# Fitting a helical minibinder to a cupredoxin-like domain

How does a small protein grip a surface where a few greasy side chains lie among serines, threonines, charged groups and exposed backbone? Covering the greasy groups is generally favorable, but each polar group taken out of water needs a new partner. Here that surface belongs to an EfeO-type cupredoxin-like domain-containing protein from Actinomycetes, and the binder has 71 residues.

The target sequence is MSGSASTPSSSASQAVITIKDFAFDAPASVTAGATVTVVNNDTMSHTVTSTQKGAFDVTVAGGATGTFTAPAKSGTYDFVCSFHGNMKATLVVS

The starting binder is MSAEERELVAYYAENPDEFRVFERRVRRIMERRARGEADAEGEFNMSDAMFELMVRIWRAYREWRRRHGGQ

All structures and changes in binding are computed predictions, with nothing measured in the lab. Each variant is compared with the parent sequence, meaning the best design up to that point.

## The helices and the long loop

Is binding lost with E18→R + F44→H? Yes, predicted binding declines. In the parent sequence, E18 on helix 2 only grazes the target's G85 and N86, while F44, in the long loop before helix 3, rests on the target's V80. The variant cannot be placed reliably on the target. Histidine may be too polar a partner for valine, but either substitution could be responsible.

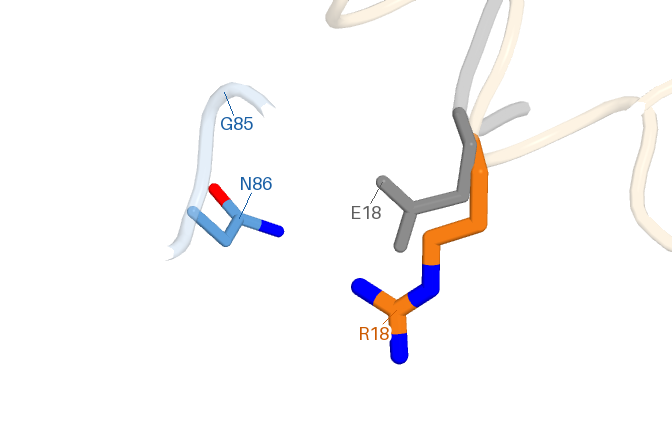
E18→R near target G85 and N86, with the old side chain in gray, the new one in orange and target residues in blue. Here and below, any dashes link polar atoms that lie close in one sampled model; a bond that most other predictions lack is treated as absent in the text.

Does L8→V render the binder less effective? Yes, it is predicted to be less effective. L8 on helix 1 lies against the target's M44 and F83, and no dependable pose emerges with valine. Valine is also hydrophobic but is shorter and branches nearer the backbone, so leucine's shape probably matters.

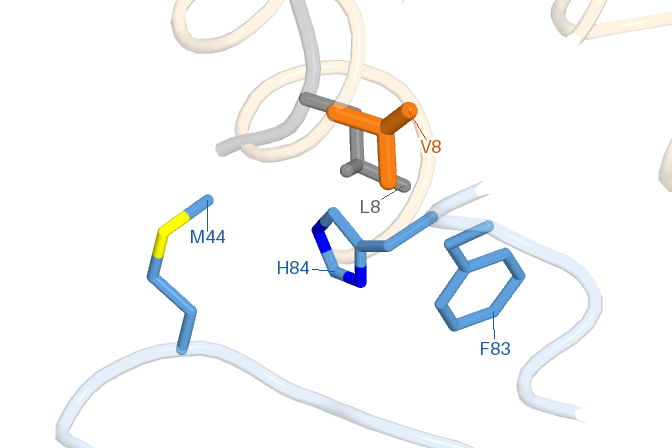
L8→V beside target M44, F83 and H84.

Does E7→Y + L8→M leave affinity intact? No, predicted affinity drops sharply. The binder's E7 hydrogen-bonds to both the backbone and side chain of the target's S45, next to where L8 meets the hydrophobic patch. The new pose is uncertain. Tyrosine is unlikely to mimic a carboxylate, and methionine may fit less snugly than leucine, though their effects cannot be separated.

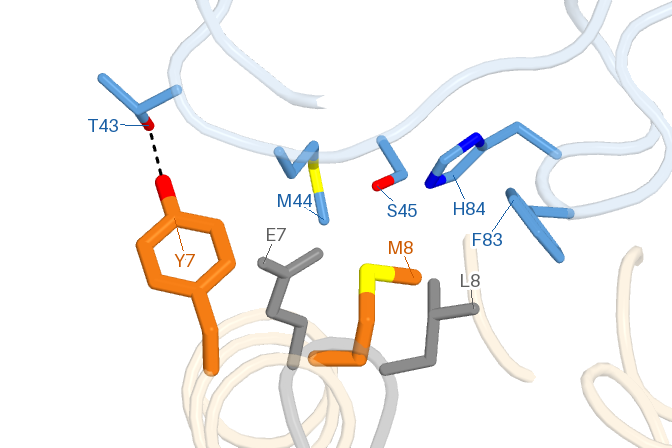
E7→Y + L8→M with target T43, M44, S45, F83 and H84.

Is binding impaired by G42→T + N45→V? No, modelled binding is about the same. In the binder's loop, G42 brushes the target's T51, whereas threonine finds no steady partner. V45 keeps asparagine's contact with target K53 and adds target G54, while the binder's E7 picks up target M44. The extra contacts bring no clear benefit, and the parent sequence stays unchanged.

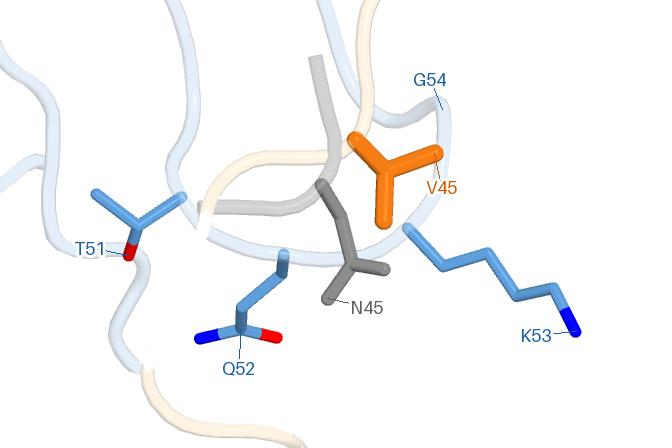
N45→V alongside target T51, Q52, K53 and G54.

Does M54→Y reduce binding to the target? Yes, it greatly reduces predicted binding. M54 on helix 3 sits against the target's S82. The variant has no trustworthy pose, but a plausible reading is that a broad, rigid ring cannot fit where the slender methionine does.

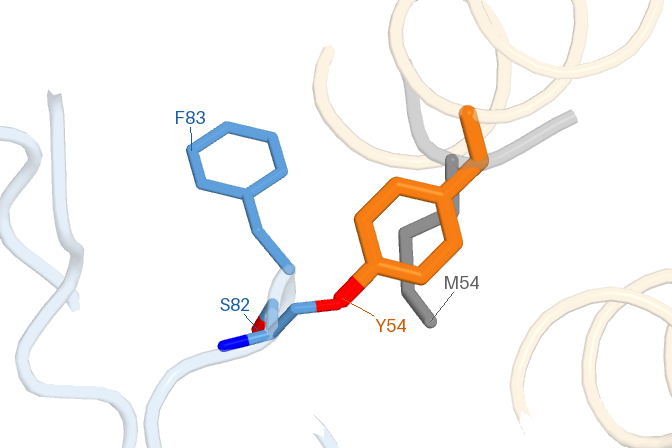
M54→Y next to target S82 and F83.

Is binding lost with E7→D + E43→K? Yes, computed binding declines, and the binder's placement becomes uncertain. Aspartate keeps the charge of E7 but may be too short to maintain its hydrogen bonds with target S45. The loop residue E43 only skims target T51, although reversing its charge could also contribute.

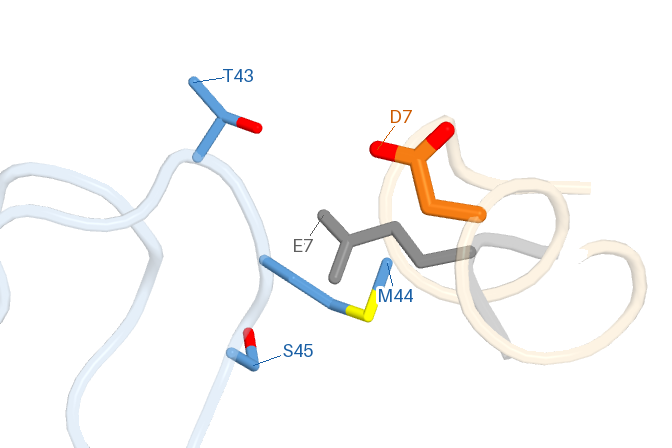
E7→D facing target T43, M44 and S45.

Does A38→E + G42→D make the binder less effective? No, it is predicted to be more effective, and both loop substitutions carry forward. A38 has no steady target contact, while glutamate just reaches the target's K53, an opposite charge. Position 42 goes from a glancing touch to a backbone-to-backbone hydrogen bond with target T51. Charge attraction, a better-positioned loop or both may account for the gain.

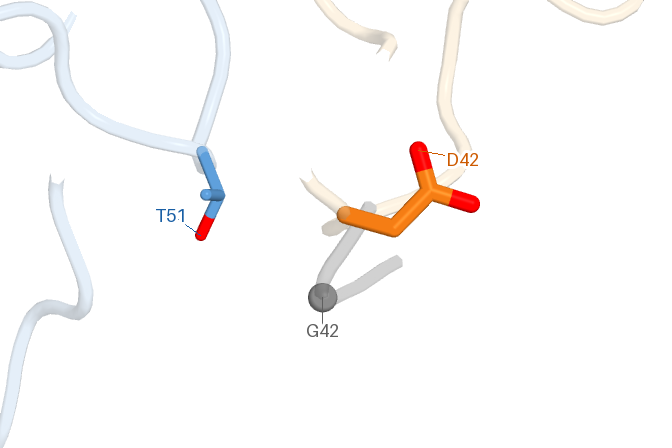
G42→D beside target T51.

## Around the target's aromatic residues

Does Y11→T + L53→G leave affinity intact? No, expected affinity falls steeply. Y11 on helix 1 nestles against the target's F22, M44 and H84, and L53 on helix 3 touches target F83. No reliable pose remains. Both substitutions remove packing surface, and glycine may also loosen its helix, so neither can be singled out.

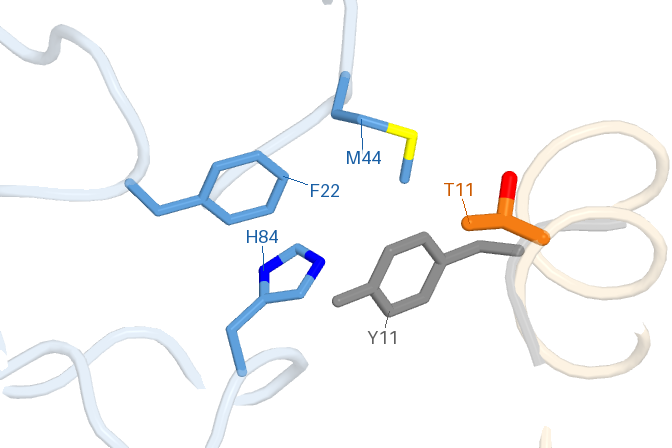
Y11→T with target F22, M44 and H84, the variant overlaid on the parent's pose.

Is binding impaired by E4→L? Not at all; predicted binding is enhanced, and L4 joins the parent sequence. Glutamate at this helix 1 position lies against target T59, whereas leucine meets target F83. A nonpolar side chain plausibly gains by shielding that ring from water. Elsewhere, the binder's E18 acquires a hydrogen bond to the backbone of target G85.

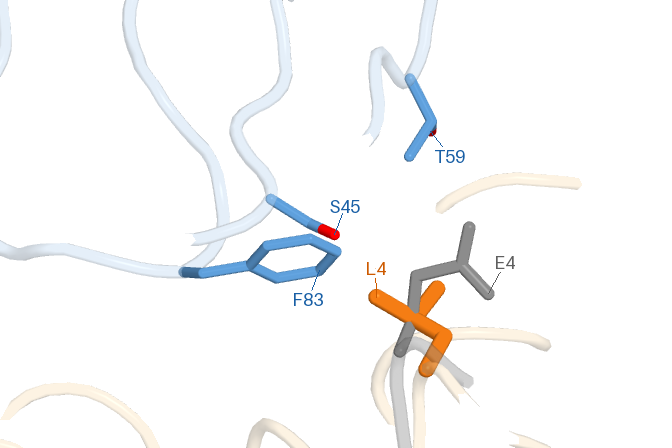
E4→L among target S45, T59 and F83.

## Along the target's strands

Does M46→P reduce binding? No, it increases modelled binding, and the proline is kept. This loop position makes little contact itself: methionine grazes target T49, K53 and S82, and proline only T49 and K53. However, the binder's nearby F44 gains packing against target T49, T51 and V80. Proline restricts the backbone, so it may help by holding that ring in place.

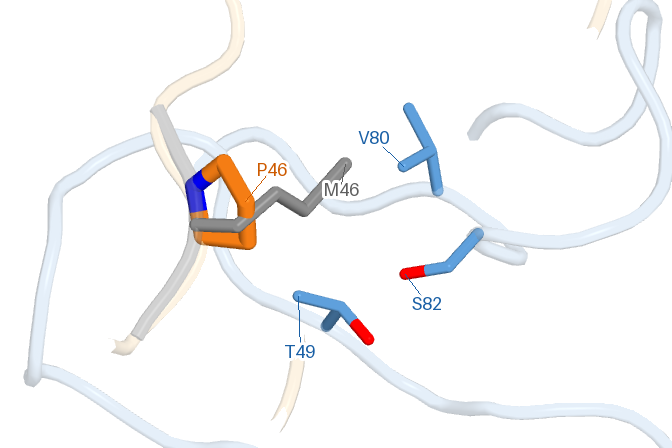
M46→P near target T49, V80 and S82.

Is binding lost with M50→Q? Yes, binding is predicted to decline. M50 on helix 3 lies across target T47, D57 and S82. Glutamine still touches T47 and D57 and hydrogen-bonds to target T59 and S82, but target T51 loses its packing with binder F44 and its backbone bond with binder N45. The new neutral hydrogen bonds apparently fail to repay those losses and the cost of shedding water.

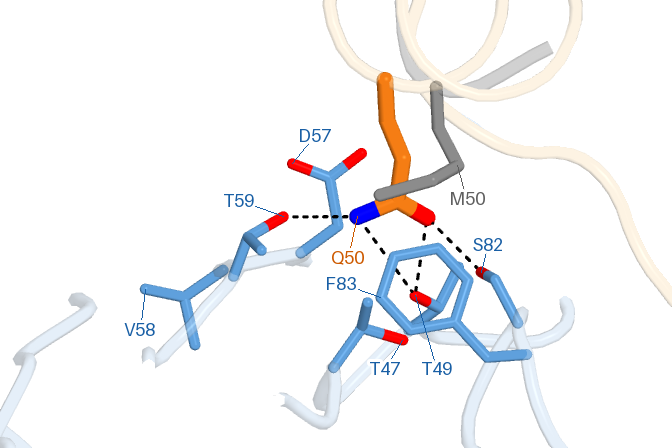
M50→Q amid target T47, D57, T59 and S82.

## Around the target's F83 loop

Does L4→I + E18→L render the binder less effective? Yes, far less effective in the prediction. I4 retains leucine's contact with target F83 and adds target S45. L18 has no steady contact and cannot make glutamate's hydrogen bond to the backbone of target G85. That loss may matter, as may isoleucine's lower preference for helices, but the contacts do not fully explain so large a drop.

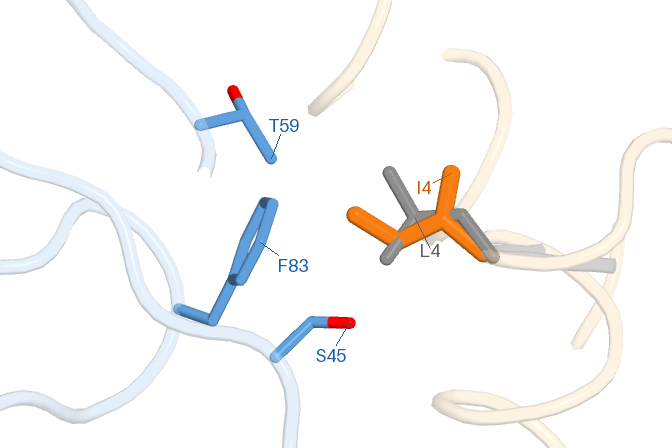
L4→I with target S45, T59 and F83.

Does Y11→M + M54→T leave affinity intact? No, computed affinity drops a long way, with no convincing pose. The binder gives up the ring that covers target F22, M44 and H84, along with the long side chain reaching target S82. Methionine lacks tyrosine's flat face and threonine lacks methionine's reach, so either could spoil the fit.

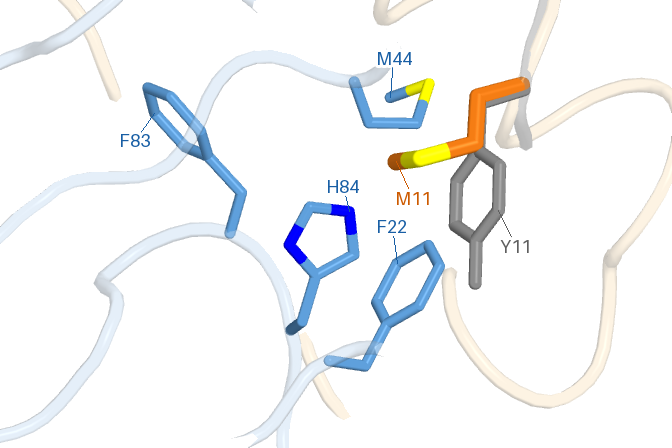
Y11→M against target F22, M44, F83 and H84, the variant superimposed on the parent's pose.

Is binding impaired by F22→D + F44→M? Yes, predicted binding is severely impaired. The binder's F22, on helix 2, meets target F83, and its F44 now spans target T49, T51, V80 and S82. The variant's contacts cannot be read with confidence. A carboxylate beside a hydrophobic ring is probably costly, and losing the loop's aromatic side chain may add to the damage.

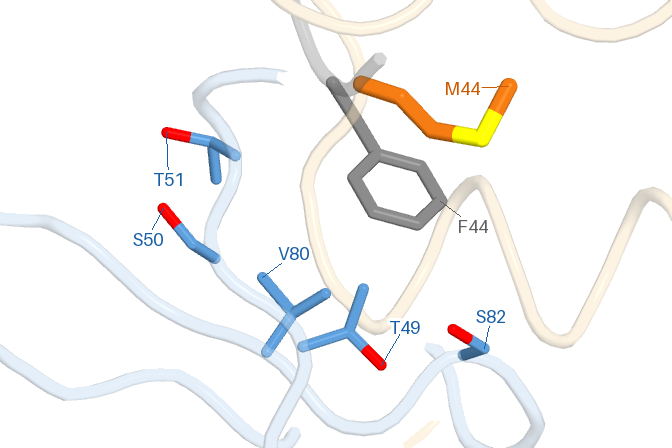
F44→M near target T49, T51, V80 and S82, the variant placed in the parent's pose.

Does M54→N reduce binding? Yes, it reduces expected binding. Asparagine trades methionine's packing on target S82 for a hydrogen bond to it. The binder's M50 loses contact with that serine, although binder F22 gains it and the backbone of binder S47 bonds to target D57. Taken with the tyrosine and threonine variants, this suggests that position 54 prefers a flexible, nonpolar side chain.

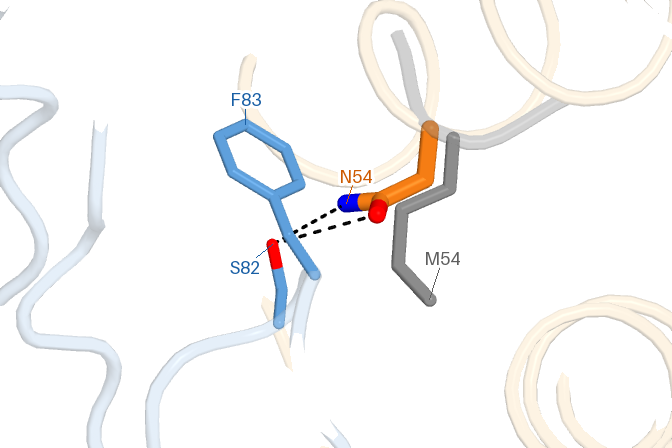
M54→N beside target S82 and F83.

Is binding lost with R25→W? Yes, modelled binding declines dramatically. R25 reaches from helix 2 to hydrogen-bond with the backbone of target C81 and S82, and tryptophan leaves the pose unresolved. Arginine carries several hydrogen-bond donors on a flexible stalk, an arrangement that a bulky indole probably cannot reproduce.

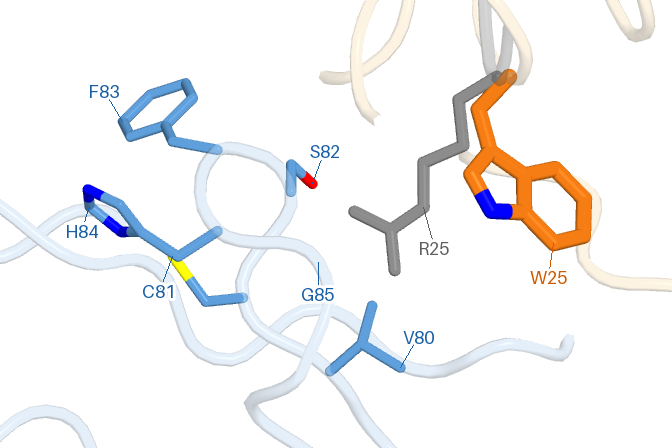
R25→W along target V80 through G85, the variant overlaid on the parent's pose.

## Helix 3 and the target's D57

Does D42→G + M50→R render the binder less effective? No, it is predicted to be more effective, and both substitutions are kept. Arginine preserves methionine's packing on target T47 and S82, forms a salt bridge with target D57 and hydrogen-bonds to target T59. Meanwhile, binder S47 loses its bond to D57, and binder L53 leaves target F83. Position 42 has no steady contact before or after, so arginine seems the likelier cause, though it is not tested alone.

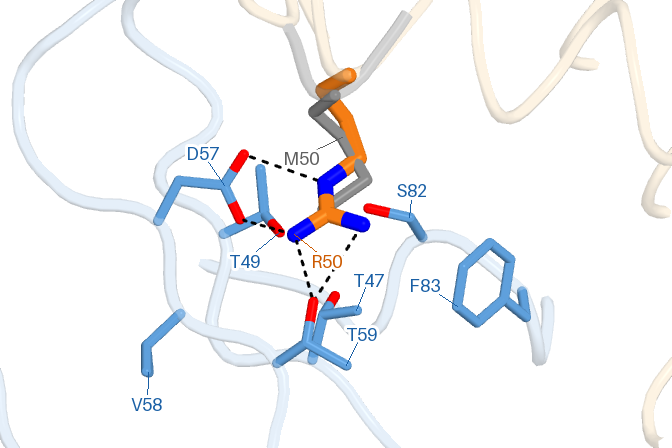
M50→R among target T47, D57, T59 and S82.

Does R50→Y leave affinity intact? No, predicted affinity plunges. Tyrosine lies against target T47, D57 and V58 and hydrogen-bonds to the backbone and side chain of target T59, but the salt bridge and the packing on target S82 disappear. Binder S47 regains its bond to D57, while binder L8 loses target M44. As with glutamine, neutral hydrogen bonds seem insufficient here.

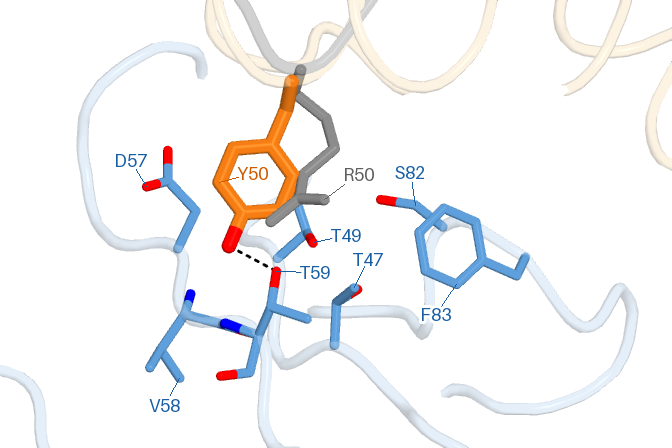
R50→Y with target T47, D57, V58, T59 and S82.

## The whole interface

The best design carries E4→L + A38→E + M46→P + M50→R, with position 42 back to glycine. Its interface is modelled with confidence, and its predicted binding is far better than that of the starting binder.

Its sequence is MSALERELVAYYAENPDEFRVFERRVRRIMERRARGEEDAEGEFNPSDARFELMVRIWRAYREWRRRHGGQ

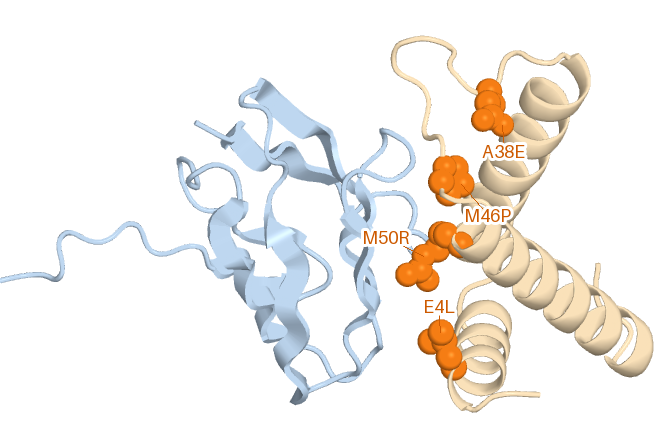
The final complex, with the target in pale blue, the binder in pale orange and side chains that differ from the start as orange spheres.

What does this target want from a binder? The predictions favor hydrophobic cover for target F83, supplied by the binder's L4, L8, F22 and I57. Alongside, they favor an aromatic Y11 over target F22, M44 and H84, and a flexible, nonpolar M54 against target S82. In the binder's loop, F44 covers target T49, T51 and V80, apparently helped by P46.

The favored polar side chains have well-matched partners. The binder's E7 bonds to target S45, while its Y12 and R25 engage the backbone of the target's F83 loop. The binder's acidic E38 and D48 pair with target K53, and its basic R50 pairs with target D57. Some of these roles rest only on modelled contacts or paired substitutions.

Single substitutions argue most directly against valine at binder position 8, tryptophan at 25, glutamine or tyrosine at 50, and tyrosine or asparagine at 54. More broadly, the predictions favor close nonpolar fit and complementary charge, and discourage trading either for an extra neutral hydrogen bond.